# Questions and Answers on a Nanobody for the Bacterial Enzyme AAC/APH

Q: What is the target, and what chemical problem does its surface pose?

A: The target is the bifunctional enzyme AAC/APH from bacteria, which inactivates aminoglycoside antibiotics. The binder is a nanobody. All the structures and binding effects described here are output from a structure prediction model; none was measured at the bench.

Target sequence: MNIVENEICIRTLIDDDFPLMLKWLTDERVLEFYGGRDKKYTLESLKKHYTEPWEDEVFRVIIEYNNVPIGYGQIYKMYDELYTDYHYPKTDEIVYGMDQFIGEPNYWSKGIGTRYIKLIFEFLKKERNANAVILDPHKNNPRAIRAYQKSGFRIIEDLPEHELHEGKKEDCYLMEYRYDDETIMGRIIEINARSEKIFNKLKDEK

Starting nanobody: EVQLVESGGGVVQPGGSLRLSCVASRIDYDLYTVAWYRQTPGNQRDWLATISRSGYTNYADSVKGRFTVSRDNAKNTVYLQMNSLRPEDTALYYCRDAKQNYWGQGTLVTVSS

Structure prediction before any mutation:
């Protein structure tokens, strides 16, 4: 992958990136929200984890801003077990999941995450004809949830005890972005009762 | 580290039933999303069924209606109930914790007349 738009570059992770990945994934400010502050990565264990074979297509990428590596993302094609893990109905649609972080705290809260996500949406539509993208933020991470809503994601399901984080079973939301939804009414059938409030707010306009 | 352990395999006649069990090798590891696979010699593992921690399930078309995946979180155990068994169900059956990518060693199921 090699996507360039203005200050942002999204490129495939390479072996030379792992020392910087280690810096990010041993920073407690990052680990609080990604992976957990109880993680004890070494360069070797990190390389093993982030080069492990995936069950289907995965893009492991570095996010750059003004040619400076600042973050990591992974985008993965949904496969049998992940559909079940996310409580997501398995259909013939093409669905991708994503997970990302900005590893340099000075670059947080500058809209870079939202711009990254929108570029990935364009890539997945153009190159993979994706129908939807999903992700699973912790309920107790309102900054991430707000950023995902700004990017066009909607909460569609609860995922109770979805992830072990710092010794605790964390509750998550399932959030969904759908391509080519020309009408909000056409999506009501697919949205559980919890998403109805967001739908009604969008219809009320401004 | 953590391995999964399957049990309940054996020899059964066509039309018979078996119940497989899946547990973790360590008592301090709670099973998350667990999938069942099967494999014949020289072939890839075939996905069969998956159950989430909260009980949401999906099945492959080839086993839908005949196999049922279930769990008992108090016992930290996942089950695969296999009914109406056919000779083509003969395989090595594996469970996998898909969240942490832990596998079992498999349990053999043989369906022969």

The site is rich in acid. Target residues Glu55, Asp80, Glu81, Asp85, Glu161 and Glu163 crowd around a few different neighbors: His87, His162, Leu164 and Lys169. A binder has to answer that negative charge without leaving its own acids, or its greasy side chains, in the wrong place. Each design below changes the parent, meaning the best design so far.

## 1. Q100E

Q: Gln100 sits in CDR3 of the binder and makes no steady contact with the target. What happens when the mutation Q100E gives it a negative charge?

A: The model predicts a large loss, and the parent stays as it was. Glu100 has no reliably placed pose, so there are no new contacts to read. One possible reason is that an extra acid is unwelcome beside so acidic a surface.

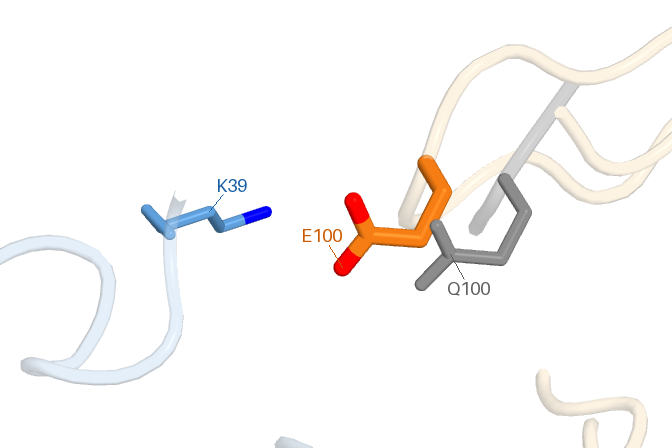
Close-up of Q100E, with the old side chain in gray, the new one in orange and target residue Lys39 in blue. Dashes in these pictures mark polar contacts in a single prediction; the text goes by what most predictions agree on, which may be fewer bonds.

## 2. D30N, Y32K and Y56N

Q: Three mutations arrive together. In CDR1, Asp30 forms a salt bridge with target Lys169, and Tyr32 packs against His162 and Glu163. In CDR2, Tyr56 rests on Thr84 and His87. What do Asn30, Lys32 and Asn56 do instead?

A: This design is much less likely to bind, by the model, and it is set aside. The model can't place the complex with confidence. D30N removes the charge that pairs with Lys169, and the other two mutations remove aromatic rings. Because all three changed at once, the loss can't be assigned to any one of them.

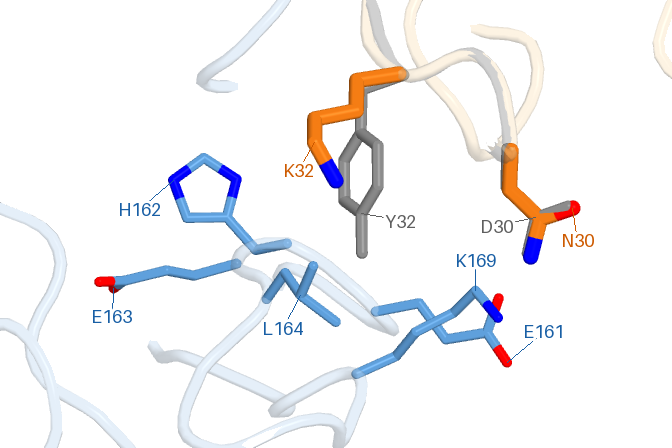
Close-up of Y32K and D30N, with the variant laid onto the earlier design's pose, near target residues Glu161, His162, Glu163, Leu164 and Lys169.

## 3. Y32L

Q: Tyr32 of the parent packs on target His162 and Glu163. What if it alone becomes leucine?

A: Y32L is predicted to strengthen binding, and it becomes part of the parent. Leu32 packs on Glu163, Leu164 and Lys169. Nearby, binder Tyr29 now reaches Leu164 and Lys99 packs on Glu163, while Asn58 and Lys99 each lose a hydrogen bond. A likely reason is that a flexible, greasy side chain suits the patch around Leu164 better than a polar-tipped ring.

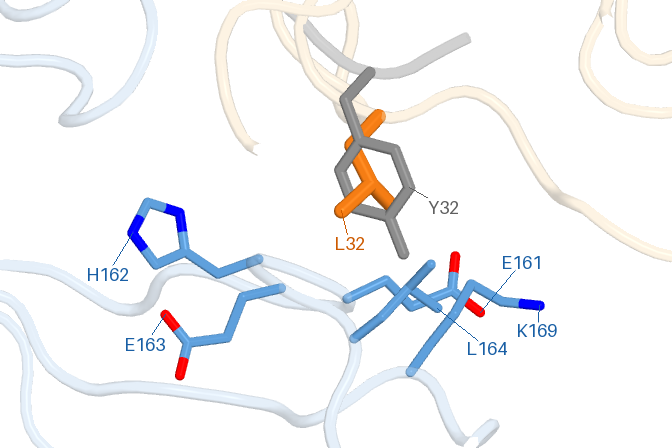
Close-up of Y32L with target residues Glu161, His162, Glu163, Leu164 and Lys169.

## 4. R53S

Q: Arg53, in CDR2, forms a salt bridge with target Glu161, although it also lies close to the like-charged Lys169. Does the short, neutral serine of R53S do as well?

A: A loss is predicted, so the parent keeps Arg53. Ser53 still touches Glu161 and hydrogen-bonds to its backbone, but the salt bridge is gone. The one between Asp30 and Lys169 disappears too, as does Leu32's packing on Glu163. The lost charge pairing probably outweighs any relief from moving a positive charge away from Lys169.

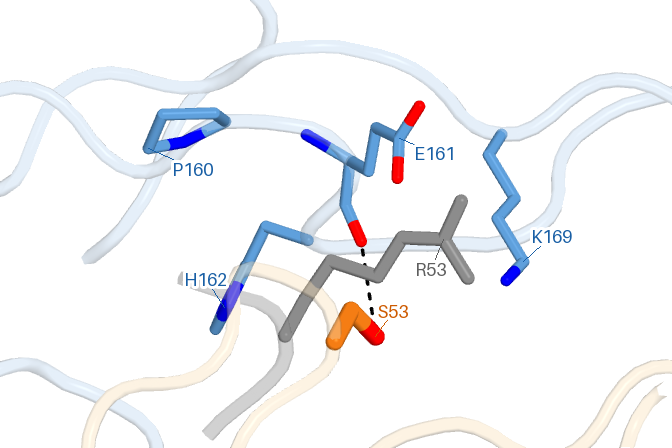
Close-up of R53S with target residues Pro160, Glu161, His162 and Lys169.

## 5. R96H

Q: Arg96, in CDR3, forms salt bridges with two target acids, Glu55 and Glu81. What does the smaller ring of histidine do there?

A: R96H brings a predicted gain and is carried forward. His96 keeps only a hydrogen bond to Glu81. Elsewhere, Asn58 bonds to Thr84 and Lys99 to the backbone of His162, while Arg53 and Lys99 each lose some packing. On paper, two salt bridges look better than one hydrogen bond, so the contacts at this position don't explain the gain.

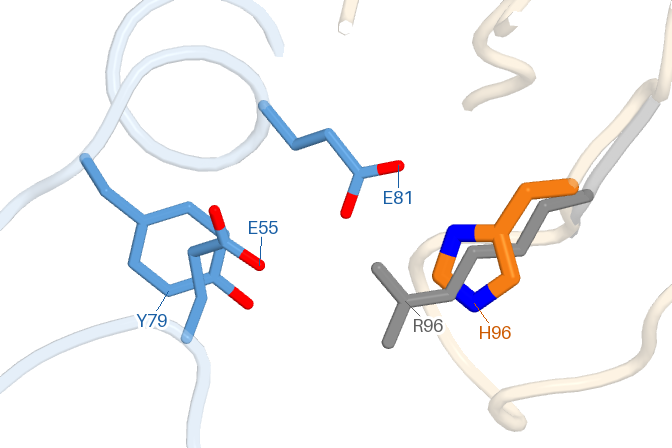
Close-up of R96H with target residues Glu55, Tyr79 and Glu81.

## 6. S54T, N58G and A98I

Q: Another three mutations come as a set. In CDR2, Ser54 hydrogen-bonds to target His87 and Asn58 to Thr84. In CDR3, Ala98 packs on Glu81. What follows when they become threonine, glycine and isoleucine?

A: The set is predicted to strengthen binding, and all three mutations join the parent. Thr54 now packs on Pro160, the backbone of Gly58 hydrogen-bonds to Thr84, and Ile98 covers both Glu81 and Asp85. Trp47 also packs on Glu81, though His96 loses its hydrogen bond there. The larger Ile98 may help by filling more space, but nothing here separates its effect from the other two.

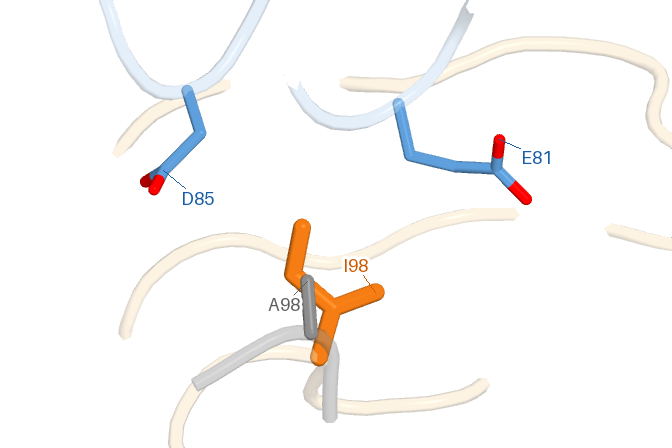
Close-up of A98I with target residues Glu81 and Asp85.

## 7. K99S

Q: Lys99, in CDR3, forms a salt bridge with target Asp85, hydrogen-bonds to His162 and its backbone, and packs on Glu163. How much of this can a serine replace?

A: Very little: K99S is predicted to weaken binding greatly, and the parent is unchanged. Ser99 makes only slight contact with Asp85 and His162. It is probably too short, and it has no charge to offer the acid.

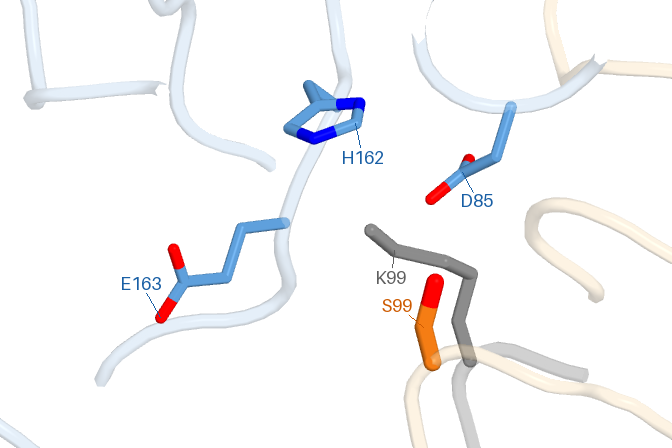
Close-up of K99S with target residues Asp85, His162 and Glu163.

## 8. D30L, L32F and Y56D

Q: The parent's Asp30 pairs with target Lys169, Leu32 packs on Glu163 and Lys169, and Tyr56 packs on Thr84 and His87. What if these become leucine, phenylalanine and aspartate together?

A: By the model, this design is far less likely to bind, and it is dropped. Leu30 finds no steady partner. Phe32 packs on His162, Glu163 and Leu164, while Asp56 keeps His87, with a hydrogen bond, but loses Thr84. The missing salt bridge to Lys169 may contribute, yet the three effects can't be told apart.

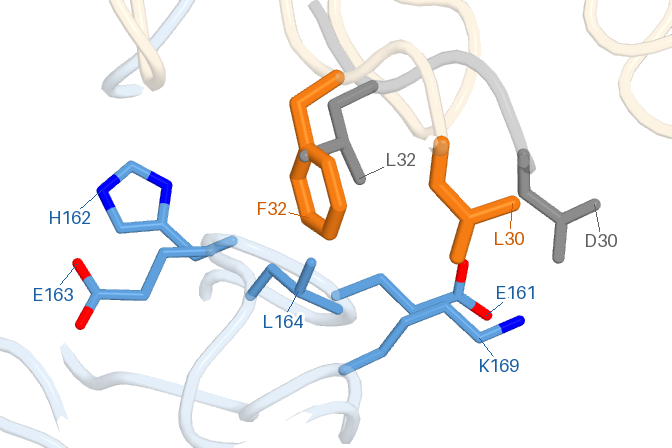
Close-up of L32F and D30L with target residues Glu161, His162, Glu163, Leu164 and Lys169.

## 9. I98R

Q: Ile98 packs on two target acids, Glu81 and Asp85. Would a positively charged arginine suit them better?

A: The prediction is a large loss, so Ile98 stays. Arg98 hydrogen-bonds to Tyr79 and still packs on Glu81, but it forms no salt bridge. Around it, Tyr37 no longer packs on Glu81, nor Lys99 on Asp85. The long, charged side chain probably disturbs neighbors that already serve these acids.

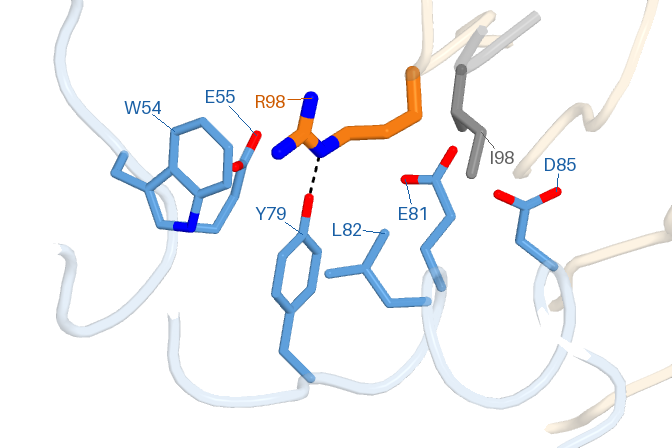
Close-up of I98R with target residues Trp54, Glu55, Tyr79, Glu81, Leu82 and Asp85.

## 10. R53Y

Q: Arg53 still pairs with target Glu161 and lies along Lys169. Can a broad aromatic ring, from R53Y, take over?

A: It is predicted to weaken binding by a wide margin, and the parent stands. Tyr53 packs on the same two residues, Glu161 and Lys169, so contact area survives but the salt bridge doesn't. Lys99 also loses its packing on Glu163. As with serine here, the missing positive charge is the likeliest reason.

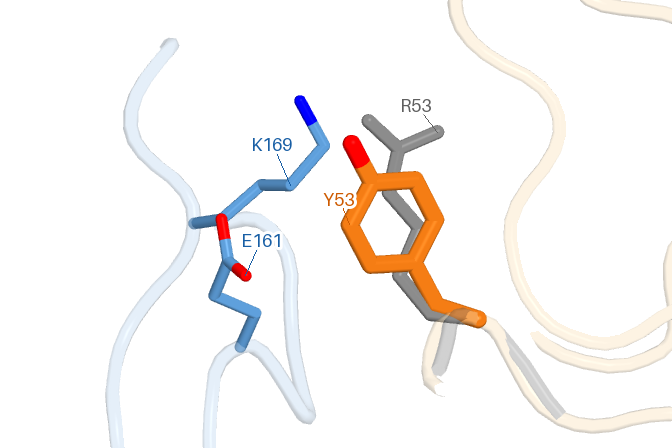
Close-up of R53Y, with the old binder laid onto the new pose, near target residues Glu161 and Lys169.

## 11. L32V

Q: Leu32 packs on target Glu163 and Lys169. What does L32V, which keeps the greasy character but shortens the side chain, change?

A: There is a predicted loss, and the parent keeps leucine. Val32 packs on Leu164 alone. The shorter side chain probably can't reach as much of the surface, so being greasy is not enough here; length seems to count too.

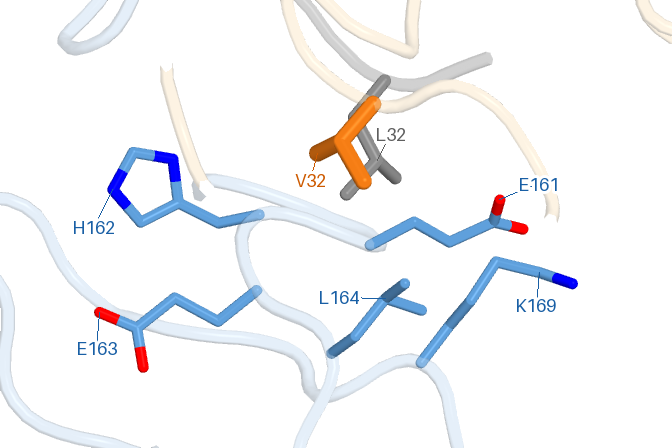
Close-up of L32V with target residues Glu161, His162, Glu163, Leu164 and Lys169.

## 12. T50H

Q: Thr50, in CDR2, is a small residue packed on target Glu81 and Thr84. Is there room for histidine?

A: T50H comes out much less likely to bind, by the model, and is rejected. No dependable pose emerges, so there are no contacts to compare. The bulkier ring may simply not fit where threonine does.

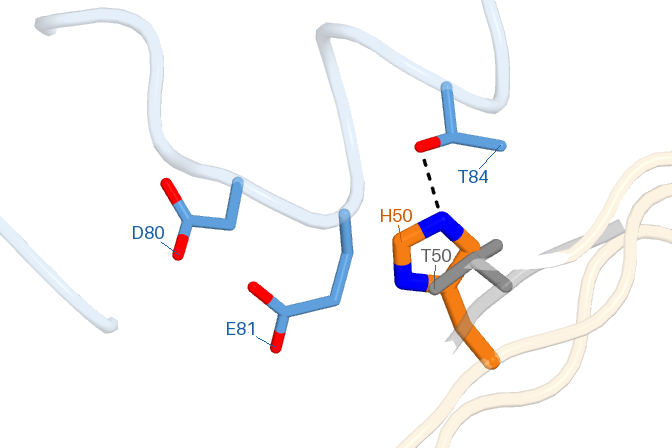
Close-up of T50H with target residues Asp80, Glu81 and Thr84.

## 13. Y29F

Q: Tyr29, in CDR1, only grazes target Leu164. Does removing its hydroxyl, as Y29F does, matter?

A: Surprisingly, a large loss is predicted, and Tyr29 remains. The model offers no firm placement for Phe29. So slight a contact doesn't explain so large an effect, and the cause stays open.

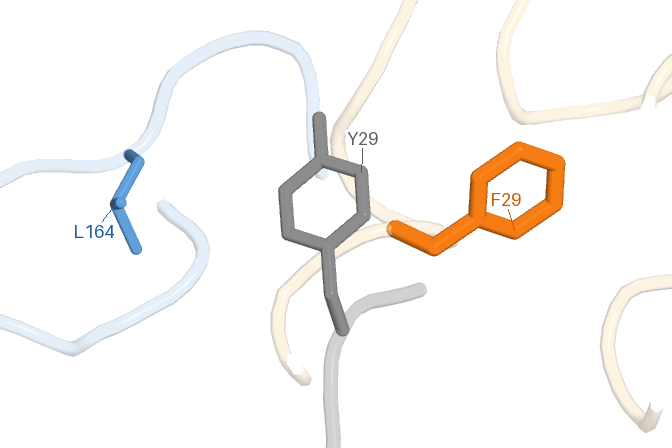
Close-up of Y29F with target residue Leu164.

## 14. K99M

Q: Serine at position 99 is both short and neutral. Methionine is long but neutral. Can it stand in for Lys99, with its salt bridge to target Asp85 and its hydrogen bonds to His162?

A: K99M is also predicted to weaken binding severely, and the parent holds. Met99 packs on Asp85 but makes neither the salt bridge nor the hydrogen bonds. Length alone evidently doesn't rescue the position in the model, which points to the positive charge.

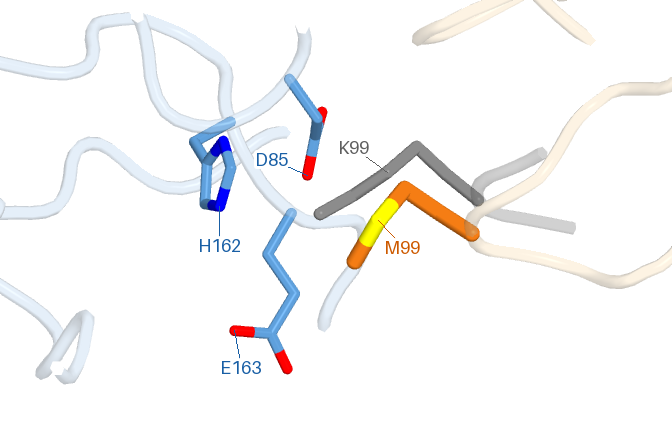
Close-up of K99M with target residues Asp85, His162 and Glu163.

## 15. T33A, T50S and Y56F

Q: Three light trims are combined. Thr33 hydrogen-bonds to target Asp85, Thr50 packs on Glu81 and Thr84, and Tyr56 packs on Thr84 and His87. What do alanine, serine and phenylalanine keep?

A: The model predicts a loss, and the parent is retained. Ala33 still packs on Asp85 but without the hydrogen bond, Ser50 keeps only Thr84, and Phe56 keeps both its contacts. New contacts appear elsewhere, including a salt bridge from Lys99 to Asp136, but they don't make up the difference. The lost hydrogen bond is a plausible factor, though the mutations weren't tried separately.

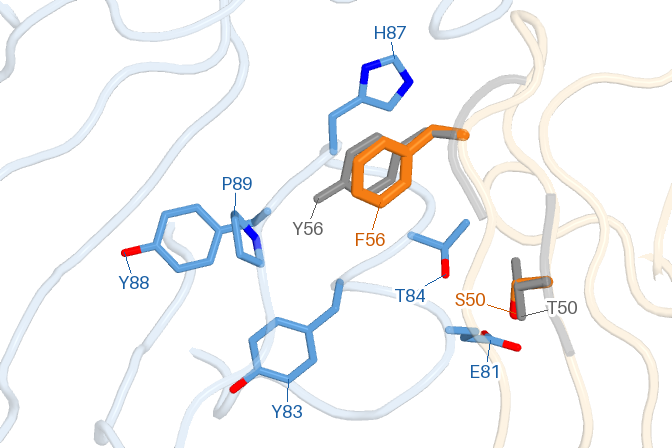
Close-up of Y56F and T50S with target residues Glu81, Tyr83, Thr84, His87, Tyr88 and Pro89.

## 16. R53M

Q: Would methionine, long and flexible but uncharged, replace Arg53 beside target Glu161 and Lys169?

A: R53M is predicted to weaken binding, and Arg53 stays. Met53 packs on Glu161, His162 and Lys169, yet it can't form the salt bridge. Leu32 also loses Lys169, and Lys99 loses Glu163. Serine, tyrosine and methionine all lack the charge, and all are predicted to do worse than arginine.

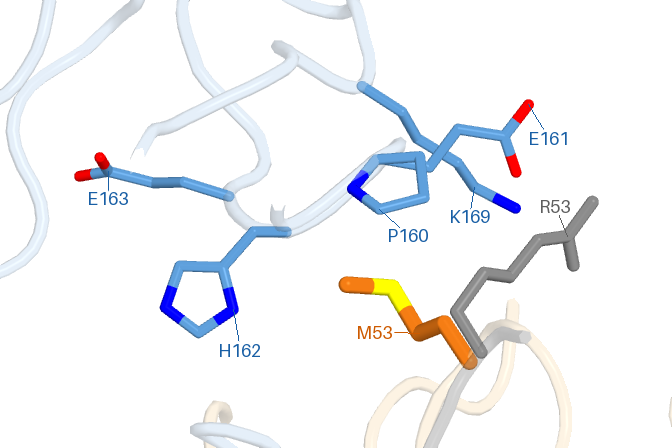
Close-up of R53M with target residues Pro160, Glu161, His162, Glu163 and Lys169.

## The best design

Q: Which design stands at the end?

A: It is the sixth, which carries Y32L, R96H, S54T, N58G and A98I. The model predicts a large gain over the starting nanobody and is confident of the interface.

Final nanobody: EVQLVESGGGVVQPGGSLRLSCVASRIDYDLLTVAWYRQTPGNQRDWLATISRTGYTGYADSVKGRFTVSRDNAKNTVYLQMNSLRPEDTALYYCHDIKQNYWGQGTLVTVSS

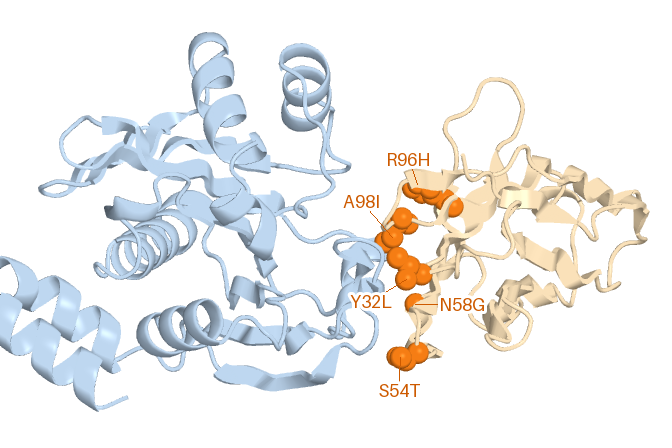
The whole final complex, with the target in pale blue, the binder in pale orange and the side chains that differ from the start as orange spheres.

## What this target wants from a binder

Q: Which positions carry the interface, and what does each need?

A: The predictions favor two well-placed positive charges. Lys99 serves target Asp85 and His162, and Arg53 serves Glu161; every neutral replacement tried at either position is predicted to do worse. Position 32 favors leucine over tyrosine or valine, so it wants a greasy side chain of sufficient length. Position 98 favors isoleucine over arginine, but its advantage over alanine was seen only alongside S54T and N58G. Position 96 favors histidine over arginine, for reasons the contacts don't show.

Q: What should be left alone or avoided?

A: The predictions favor keeping Thr50 rather than histidine, and Tyr29 even though it hardly touches the target. Asp30 pairs with Lys169, Thr33 bonds to Asp85, and Tyr56 covers Thr84 and His87. Keeping them looks prudent, but they were changed only in groups, so their individual worth is uncertain. An added acid at position 100 is best avoided. So is the assumption that more positive charge always helps near acids: arginine is disfavored at both 96 and 98. On this surface, where the charge sits matters as much as its sign.